# Mutating a nanobody against a Salipaludibacillus phage protein

The target, a Salipaludibacillus phage protein or one domain of it: MAREELLKDVQTLLYELKETPILKNQTIFRLNETIKELRNMELNPNFTGTIQEIHIFADKVITSSHPNDVVHHHSLNIARWIEEVGLLINGGGKVTIDYEQRKGREV

The starting nanobody: QVQLVESGGGLVRTGGSLRLSCAASGSIDSGSLFKWYRQAPGLQREWIATIYGNGDTIYASSVEGRFTGSRENEETVYLYLNNLEPEDTAVYYCEVDQIAGRKFYWGQGTQVTVSS

The predicted pose of the binder on its target:
Amino acid sequence: MAREELLKDVQTLLYELKETPILKNQTIFRLNETIKELRNMELNPNFTGTIQEIHIFADKVITSSHPNDVVHHHSLNIARWIEEVGLLINGGGKVTIDYEQRKGREV
Amino acid sequence: QVQLVESGGGLVRTGGSLRLSCAASGSIDSGSLFKWYRQAPGLQREWIATIYGNGDTIYASSVEGRFTGSRENEETVYLYLNNLEPEDTAVYYCEVDQIAGRKFYWGQGTQVTVSS
Repeated sequence: MAREELLKDVQTLLYELKETPILKNQTIFRLNETIKELRNMELNPNFTGTIQEIHIFADKVITSSHPNDVVHHHSLNIARWIEEVGLLINGGGKVTIDYEQRKGREV
Repeated sequence: QVQLVESGGGLVRTGGSLRLSCAASGSIDSGSLFKWYRQAPGLQREWIATIYGNGDTIYASSVEGRFTGSRENEETVYLYLNNLEPEDTAVYYCEVDQIAGRKFYWGQGTQVTVSS
């Protein structure tokens, strides 16, 4: 499926950003193009925010005079996005909310 | 341990406005982020906005231009709902994500009902 392959590509590219101390232009350009395609697709609405966050991040890296600083600033977000994209690949995963009590939960 | 309380929901007419509040009790790391979601009856939960630790906010296309998120401090965020339409009727939920350690907390939700 083109959608699942694009999501897997995003995950791979984010992992490359996380593990590589020096930003490679090829990685961020590929990420930006892949995320643009995904933004035009119908995705689980619980996770469209993940795609939008990555889109804005990639745009900031491309347009910044200090792209490595932008990547470093988002280092924890990159790790989170890798996990969230993984959930999206698996159909959104199971999200549990206690509707009778409607209180927050600690994981 | 963190608890979240959403408030500010209610019944408004089409074109009306509301301000939703989300207040956390307990310690919130300054790098944590807040998200707003909503869920209408019979629909999947929908992401609406992300508010980063520095206050930067991004929005779903369905609400951009009409909704505004803001962060008062580390523990409190708002969502201003303007030009409300019947399709905005939903329970609105706040979530805080303490990114390090993968801890996240949900509030109980606040009902927004938009009448025609």

The site is a helical surface running roughly from target Thr48 to Leu87, bordered by loops. Numbering is sequential along each chain, not an antibody scheme. All structures and outcomes here are computed predictions, plausible but untested.

## Design 1: Ile58 to Asn, Asp97 to Phe

What happens with a polar residue in CDR2 and an aromatic one in CDR3?

Result: The pair underperforms badly in silico, with no reliable pose. Ile58 had rested against target Gln52, Glu53 and Ile56, while Asp97 sat near the like-charged target Glu84. Losing the hydrophobic contact may outweigh removing the repulsion.

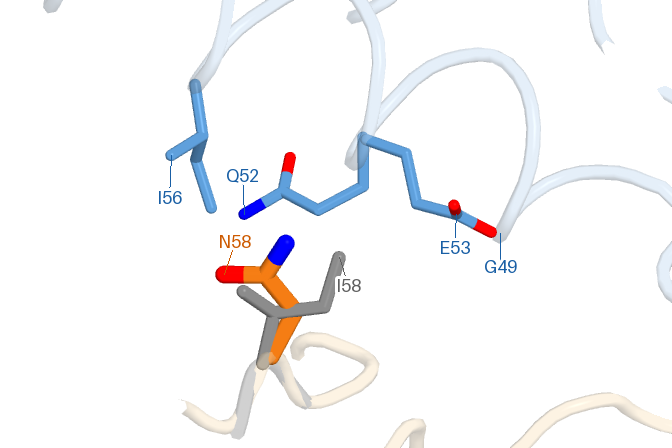
Ile58 to Asn overlaid on the earlier pose near target Gln52, Glu53 and Ile56, with the old side chain gray, the new orange and the target blue. In every panel, a dashed line is a polar contact in that particular model; a bond that most other predictions lack is treated as absent in the text.

## Design 2: Gly31 to Thr, Asn54 to Asp

Do CDR1 and CDR2 positions without steady contacts matter?

Result: This design outperforms the start in silico and becomes the working design. Thr31 offers a side chain to target Leu76, and Asp54 grazes target His73. Binder Tyr52 trades target Glu53 for His74. Either mutation could be responsible.

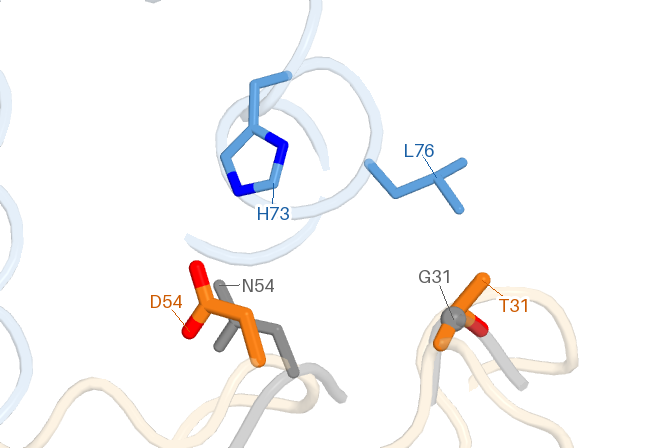
Gly31 to Thr and Asn54 to Asp, with target His73 and Leu76.

## Design 3: Tyr52 to Phe, Ile58 to Leu

How do conservative CDR2 mutations fare?

Result: They underperform in silico. The pose shifts, and Phe52 touches target Glu53, Ile56, Lys60 and His74, where tyrosine touched His74 and Asn77. Leu58 keeps isoleucine's partners, and binder Asp54 gains a salt bridge to target Lys60. These contacts don't explain the decline.

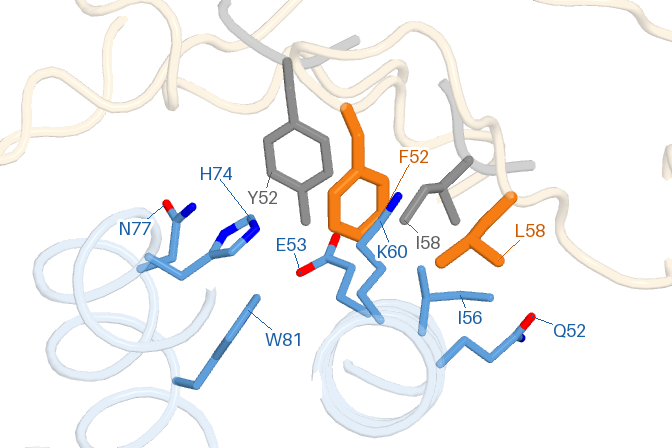
Tyr52 to Phe and Ile58 to Leu, with target Glu53, Ile56 and His74 among their neighbors.

## Design 4: Asp29 to Ser, Ile58 to Leu

What if Leu58 accompanies the removal of a CDR1 charge?

Result: The design underperforms sharply in silico and finds no dependable pose. Asp29 had no steady contact, and leucine is as hydrophobic as isoleucine, so the cause is unclear.

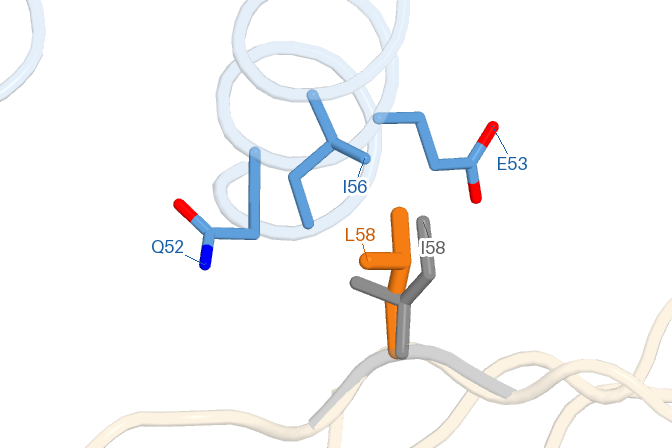
Ile58 to Leu overlaid on the earlier pose, with target Gln52, Glu53 and Ile56.

## Design 5: Ile58 to Leu, Ile99 to Thr

And with a smaller, polar residue in CDR3?

Result: It underperforms heavily in silico, again without a trustworthy pose. Ile99 had lain against target Leu76. Threonine may cover that leucine poorly, though Leu58 could also contribute.

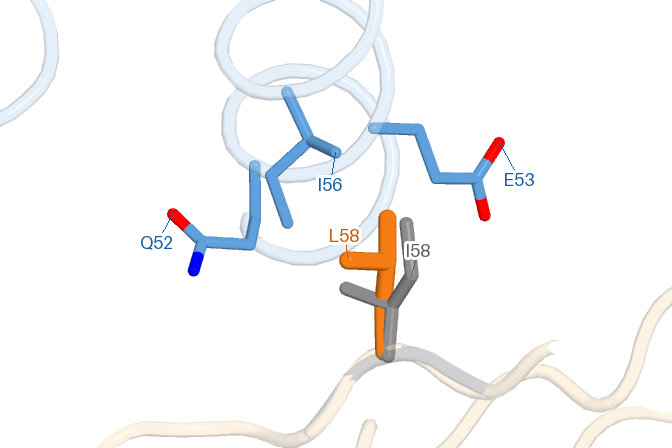
Ile58 to Leu superposed on the earlier pose beside target Gln52, Glu53 and Ile56.

## Design 6: Tyr52 to Phe, Asp97 to Phe

What does a phenylalanine in both CDR2 and CDR3 do?

Result: The pair outperforms the working design in silico and replaces it. In a shifted pose, Phe52 meets target Glu53, Ile56 and His74. Phe97 swaps an acid near target Glu84 for a ring against Ala79, Arg80 and Glu83, plausibly exploiting the greasy stems of those charged side chains.

CDR1 also engages: Asp29 reaches target Leu76, while Thr31 touches His73 and forms a backbone hydrogen bond with Asn77. Both mutations appeared in earlier losing pairs, so context seems to matter.

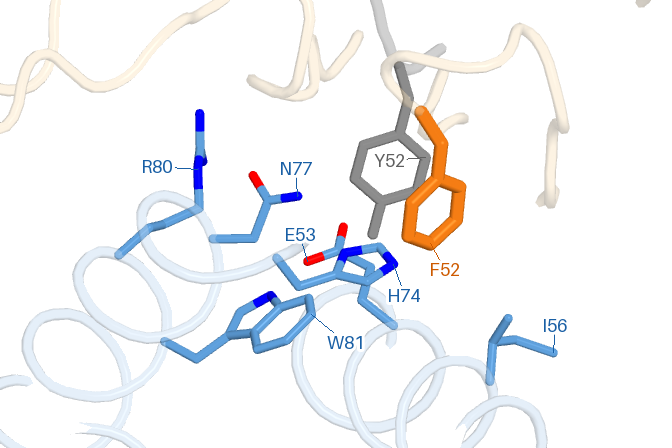
Tyr52 to Phe, with target Glu53, Ile56, His74 and nearby residues.

## Design 7: Leu33 to Gln, Thr50 to Asp

How does added polarity in CDR1 and CDR2 play out?

Result: In silico, it underperforms by a wide margin. Leu33 had nestled among target Glu53, Asn77, Arg80 and Trp81, but glutamine only hydrogen-bonds to Asn77. Binder Asp50 also bonds to Asn77, yet puts a negative charge beside target Glu53, threonine's former hydrogen-bond partner. The pose shifts, probably reflecting lost packing, repulsion or both.

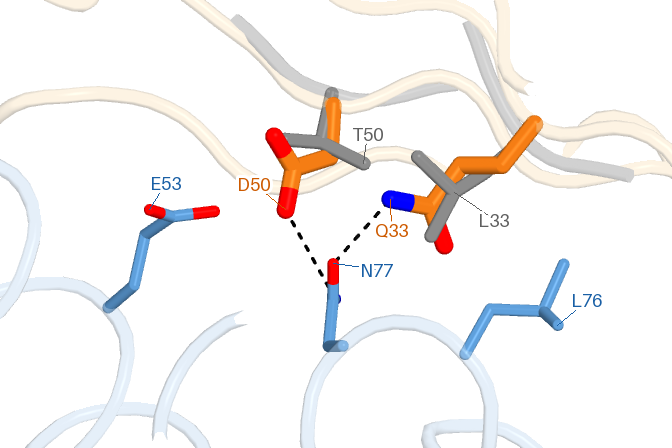
Leu33 to Gln and Thr50 to Asp near target Glu53, Leu76 and Asn77, with the old binder overlaid on the new pose.

## Design 8: Tyr59 to Leu, Phe104 to Asn

What follows from replacing aromatics in CDR2 and CDR3?

Result: The design greatly underperforms in silico, and its pose moves. Binder position 59 only brushes target Gln52 either way. Phe104 had spanned target Arg80, Glu83 and Glu84, whereas asparagine just grazes Arg80 and Asp98, making the lost ring the likelier cause.

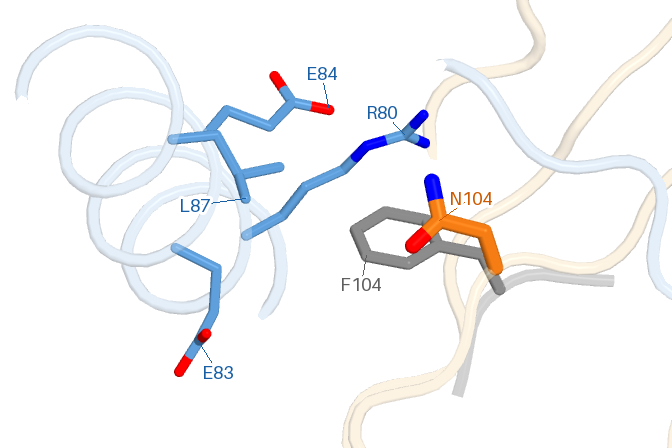
Phe104 to Asn, with target Arg80, Glu83, Glu84 and Leu87.

## Design 9: Phe52 to Glu, Phe104 to Leu

How do an acid in CDR2 and a leucine in CDR3 compare with rings?

Result: They underperform severely in silico, leaving no credible pose. Glu52 would bring negative charge toward target Glu53, and Leu104 offers less flat surface to target Arg80, Glu83 and Glu84. Either could be costly.

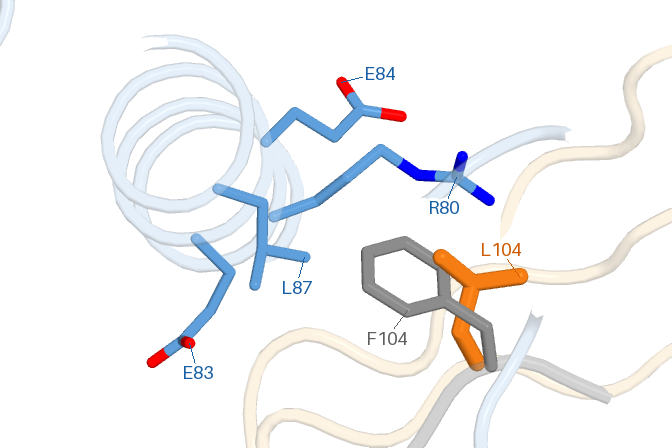
Phe104 to Leu overlaid on the earlier pose, with target Arg80, Glu83, Glu84 and Leu87.

## Design 10: Leu33 to Trp, Asp54 to Leu

What about more bulk in CDR1 and less charge in CDR2?

Result: This pair underperforms substantially in silico. Trp33 still touches target Glu53, Asn77 and Trp81, but loses Arg80 and leucine's backbone hydrogen bonds, perhaps because it is too large. Leu54 gives up the salt bridge Asp54 now makes with target Lys60.

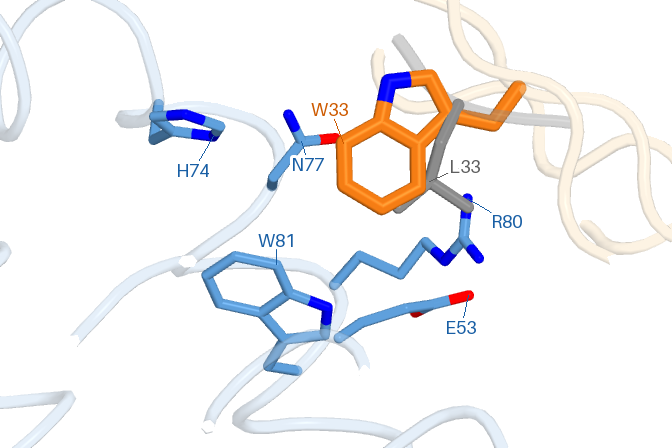
Leu33 to Trp, with target Glu53, Asn77, Arg80 and Trp81 among its neighbors.

## Design 11: Thr31 to Asn, Arg102 to Lys

Do like-for-like mutations in CDR1 and CDR3 register?

Result: The design roughly ties in silico, so the working design stays. Asn31 replaces threonine's contacts with a hydrogen bond to the backbone of target His73. Lys102 preserves arginine's salt bridge to target Glu83, suggesting either base serves.

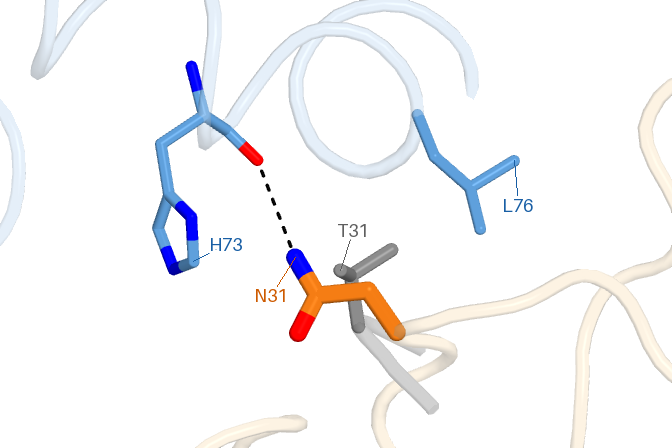
Thr31 to Asn, with target His73 and Leu76.

## Design 12: Thr31 to Ile, Asp56 to Tyr

How do larger, more hydrophobic residues fare in CDR1 and CDR2?

Result: They underperform in silico. Ile31 loses hold of target His73 and Asn77. Binder Tyr56 forfeits a salt bridge to target Lys60 and merely skims Ile56. The extra surface apparently finds little to cover.

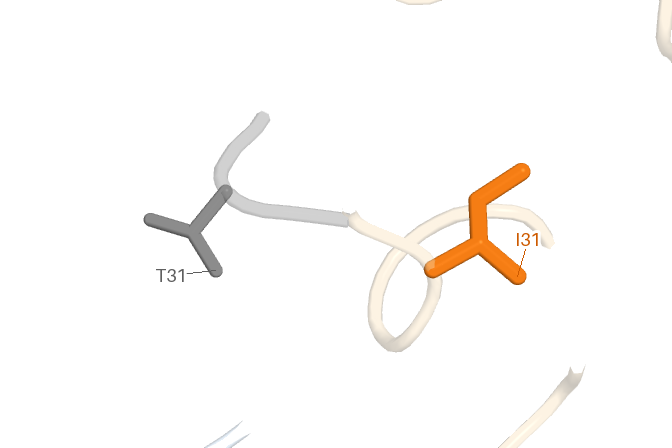
Thr31 to Ile, with the old binder overlaid on the new pose and no target residue close enough to draw.

## Design 13: Ser32 to Trp, Phe52 to Ile

What if CDR1 gains a ring and CDR2 loses one?

Result: The combination underperforms drastically in silico. Ser32 had lightly touched target Leu76 and Asn77, but tryptophan finds no steady partner. In the altered pose, Ile52 contacts target His73 and His74 but leaves Glu53 and Ile56. Binder Asp29 and Thr31 lose contacts too, suggesting CDR1 is displaced.

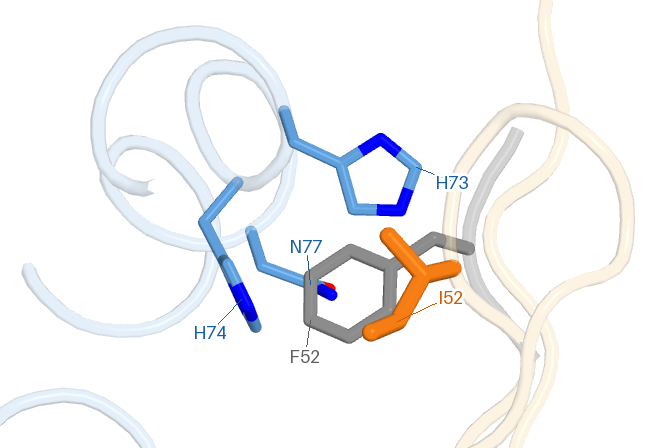
Phe52 to Ile near target His73, His74 and Asn77, with the old binder overlaid on the new pose.

## Design 14: Ile58 to Leu, Tyr105 to Ile

How does Leu58 in CDR2 pair with an aliphatic residue in CDR3?

Result: It outperforms the working design in silico, and both mutations carry forward. Leu58 retains target Gln52, Glu53 and Ile56, while binder position 105 has no steady contact before or after. The contacts don't explain the gain, but leucine evidently can fit here despite its earlier losing combinations.

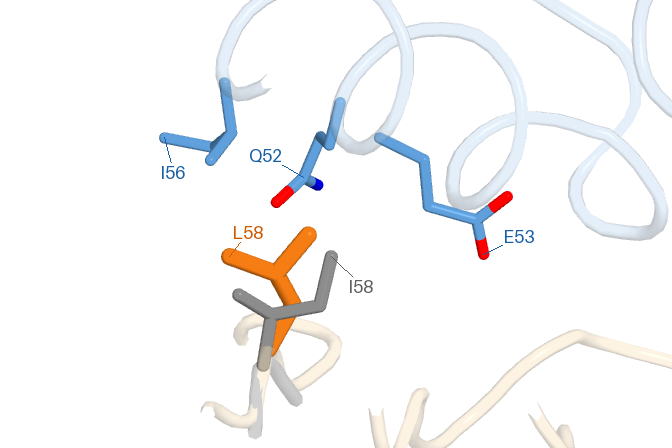
Ile58 to Leu, with target Gln52, Glu53 and Ile56.

## Design 15: Asp56 to Glu, Phe97 to Met

What changes with a longer acid in CDR2 and a flexible hydrophobe in CDR3?

Result: The design is about level in silico and is not adopted. Binder Glu56 keeps the salt bridge to target Lys60. Met97 retains target Arg80 and trades Ala79 and Glu83 for Leu76, so a ring seems optional. Binder Ile99 loses target Leu76, and Arg102 its salt bridge.

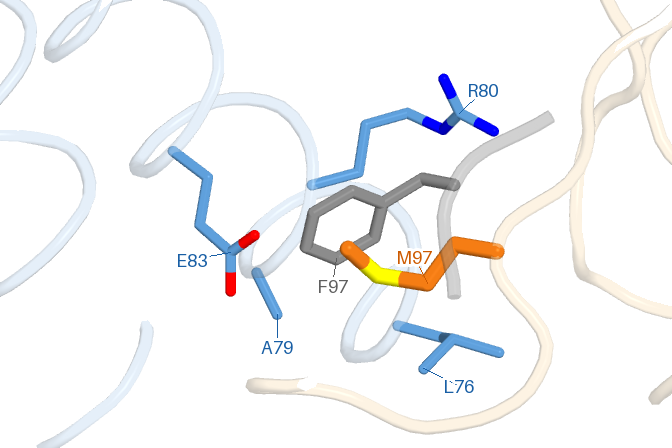
Phe97 to Met, with target Leu76, Ala79, Arg80 and Glu83.

## Design 16: Ser32 to Asn, Phe97 to Asp

What happens when CDR3 regains its original acid alongside a CDR1 mutation?

Result: The pair underperforms dramatically in silico. Asp97 forms a salt bridge with target Arg80 but loses Ala79 and Glu83, and Asn32 lacks serine's light contacts. The pose shifts and binder Leu33 loses contacts. The new charge pair apparently cannot compensate.

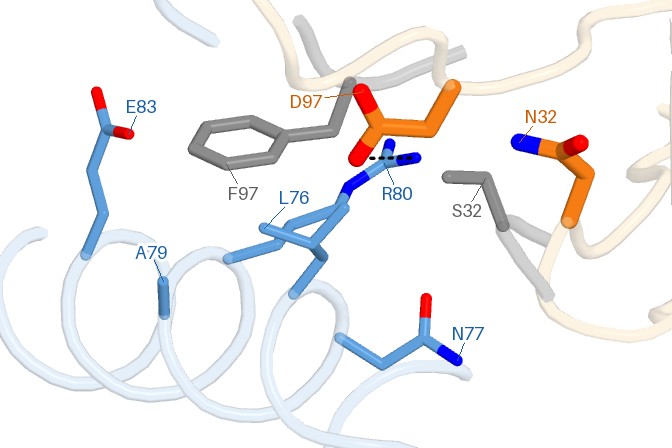
Phe97 to Asp and Ser32 to Asn, with target Leu76, Asn77, Ala79, Arg80 and Glu83.

## The final design

Design 14 is the best overall, far outperforming the start in silico with a confidently predicted interface. It carries Gly31 to Thr, Tyr52 to Phe, Asn54 to Asp, Ile58 to Leu, Asp97 to Phe and Tyr105 to Ile.

Its sequence: QVQLVESGGGLVRTGGSLRLSCAASGSIDSTSLFKWYRQAPGLQREWIATIFGDGDTLYASSVEGRFTGSRENEETVYLYLNNLEPEDTAVYYCEVFQIAGRKFIWGQGTQVTVSS

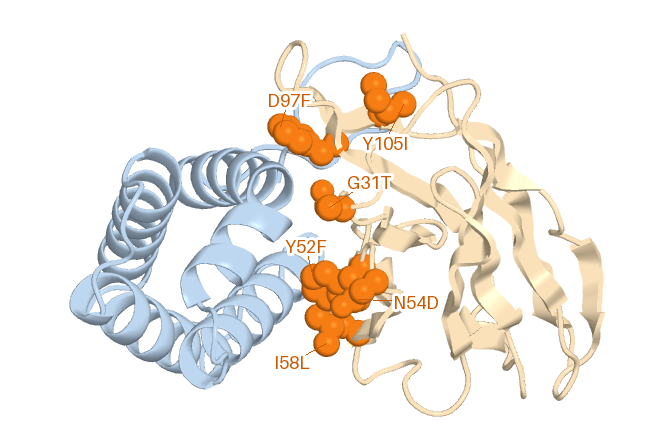
The final complex, with the target pale blue, the binder pale orange and mutated side chains as orange spheres.

## What this target wants

Mutations came in pairs, so individual preferences are inferences. The predictions favor hydrophobic side chains along the helices: binder Leu33 among target Asn77, Arg80 and Trp81, Phe52 against Glu53 and His74, Leu58 or Ile58 by Ile56, and Ile99 on Leu76. Around target Arg80 and Glu83, they favor binder Phe104, with Phe or Met at 97.

They also favor complementary charge: acids at binder 54 and 56 for target Lys60, and Arg or Lys at 102 for Glu83. Small polar residues suit binder 31 and 50. Binder Lys35, pairing with target Glu53 and Glu84, and the framework contacts around target Pro45 and Asn46 persist from the start but were never varied.

The predictions argue against acids at binder 50, 52 or 97, tryptophan at 32 or 33, and polar replacements at 33, 58, 99 or 104.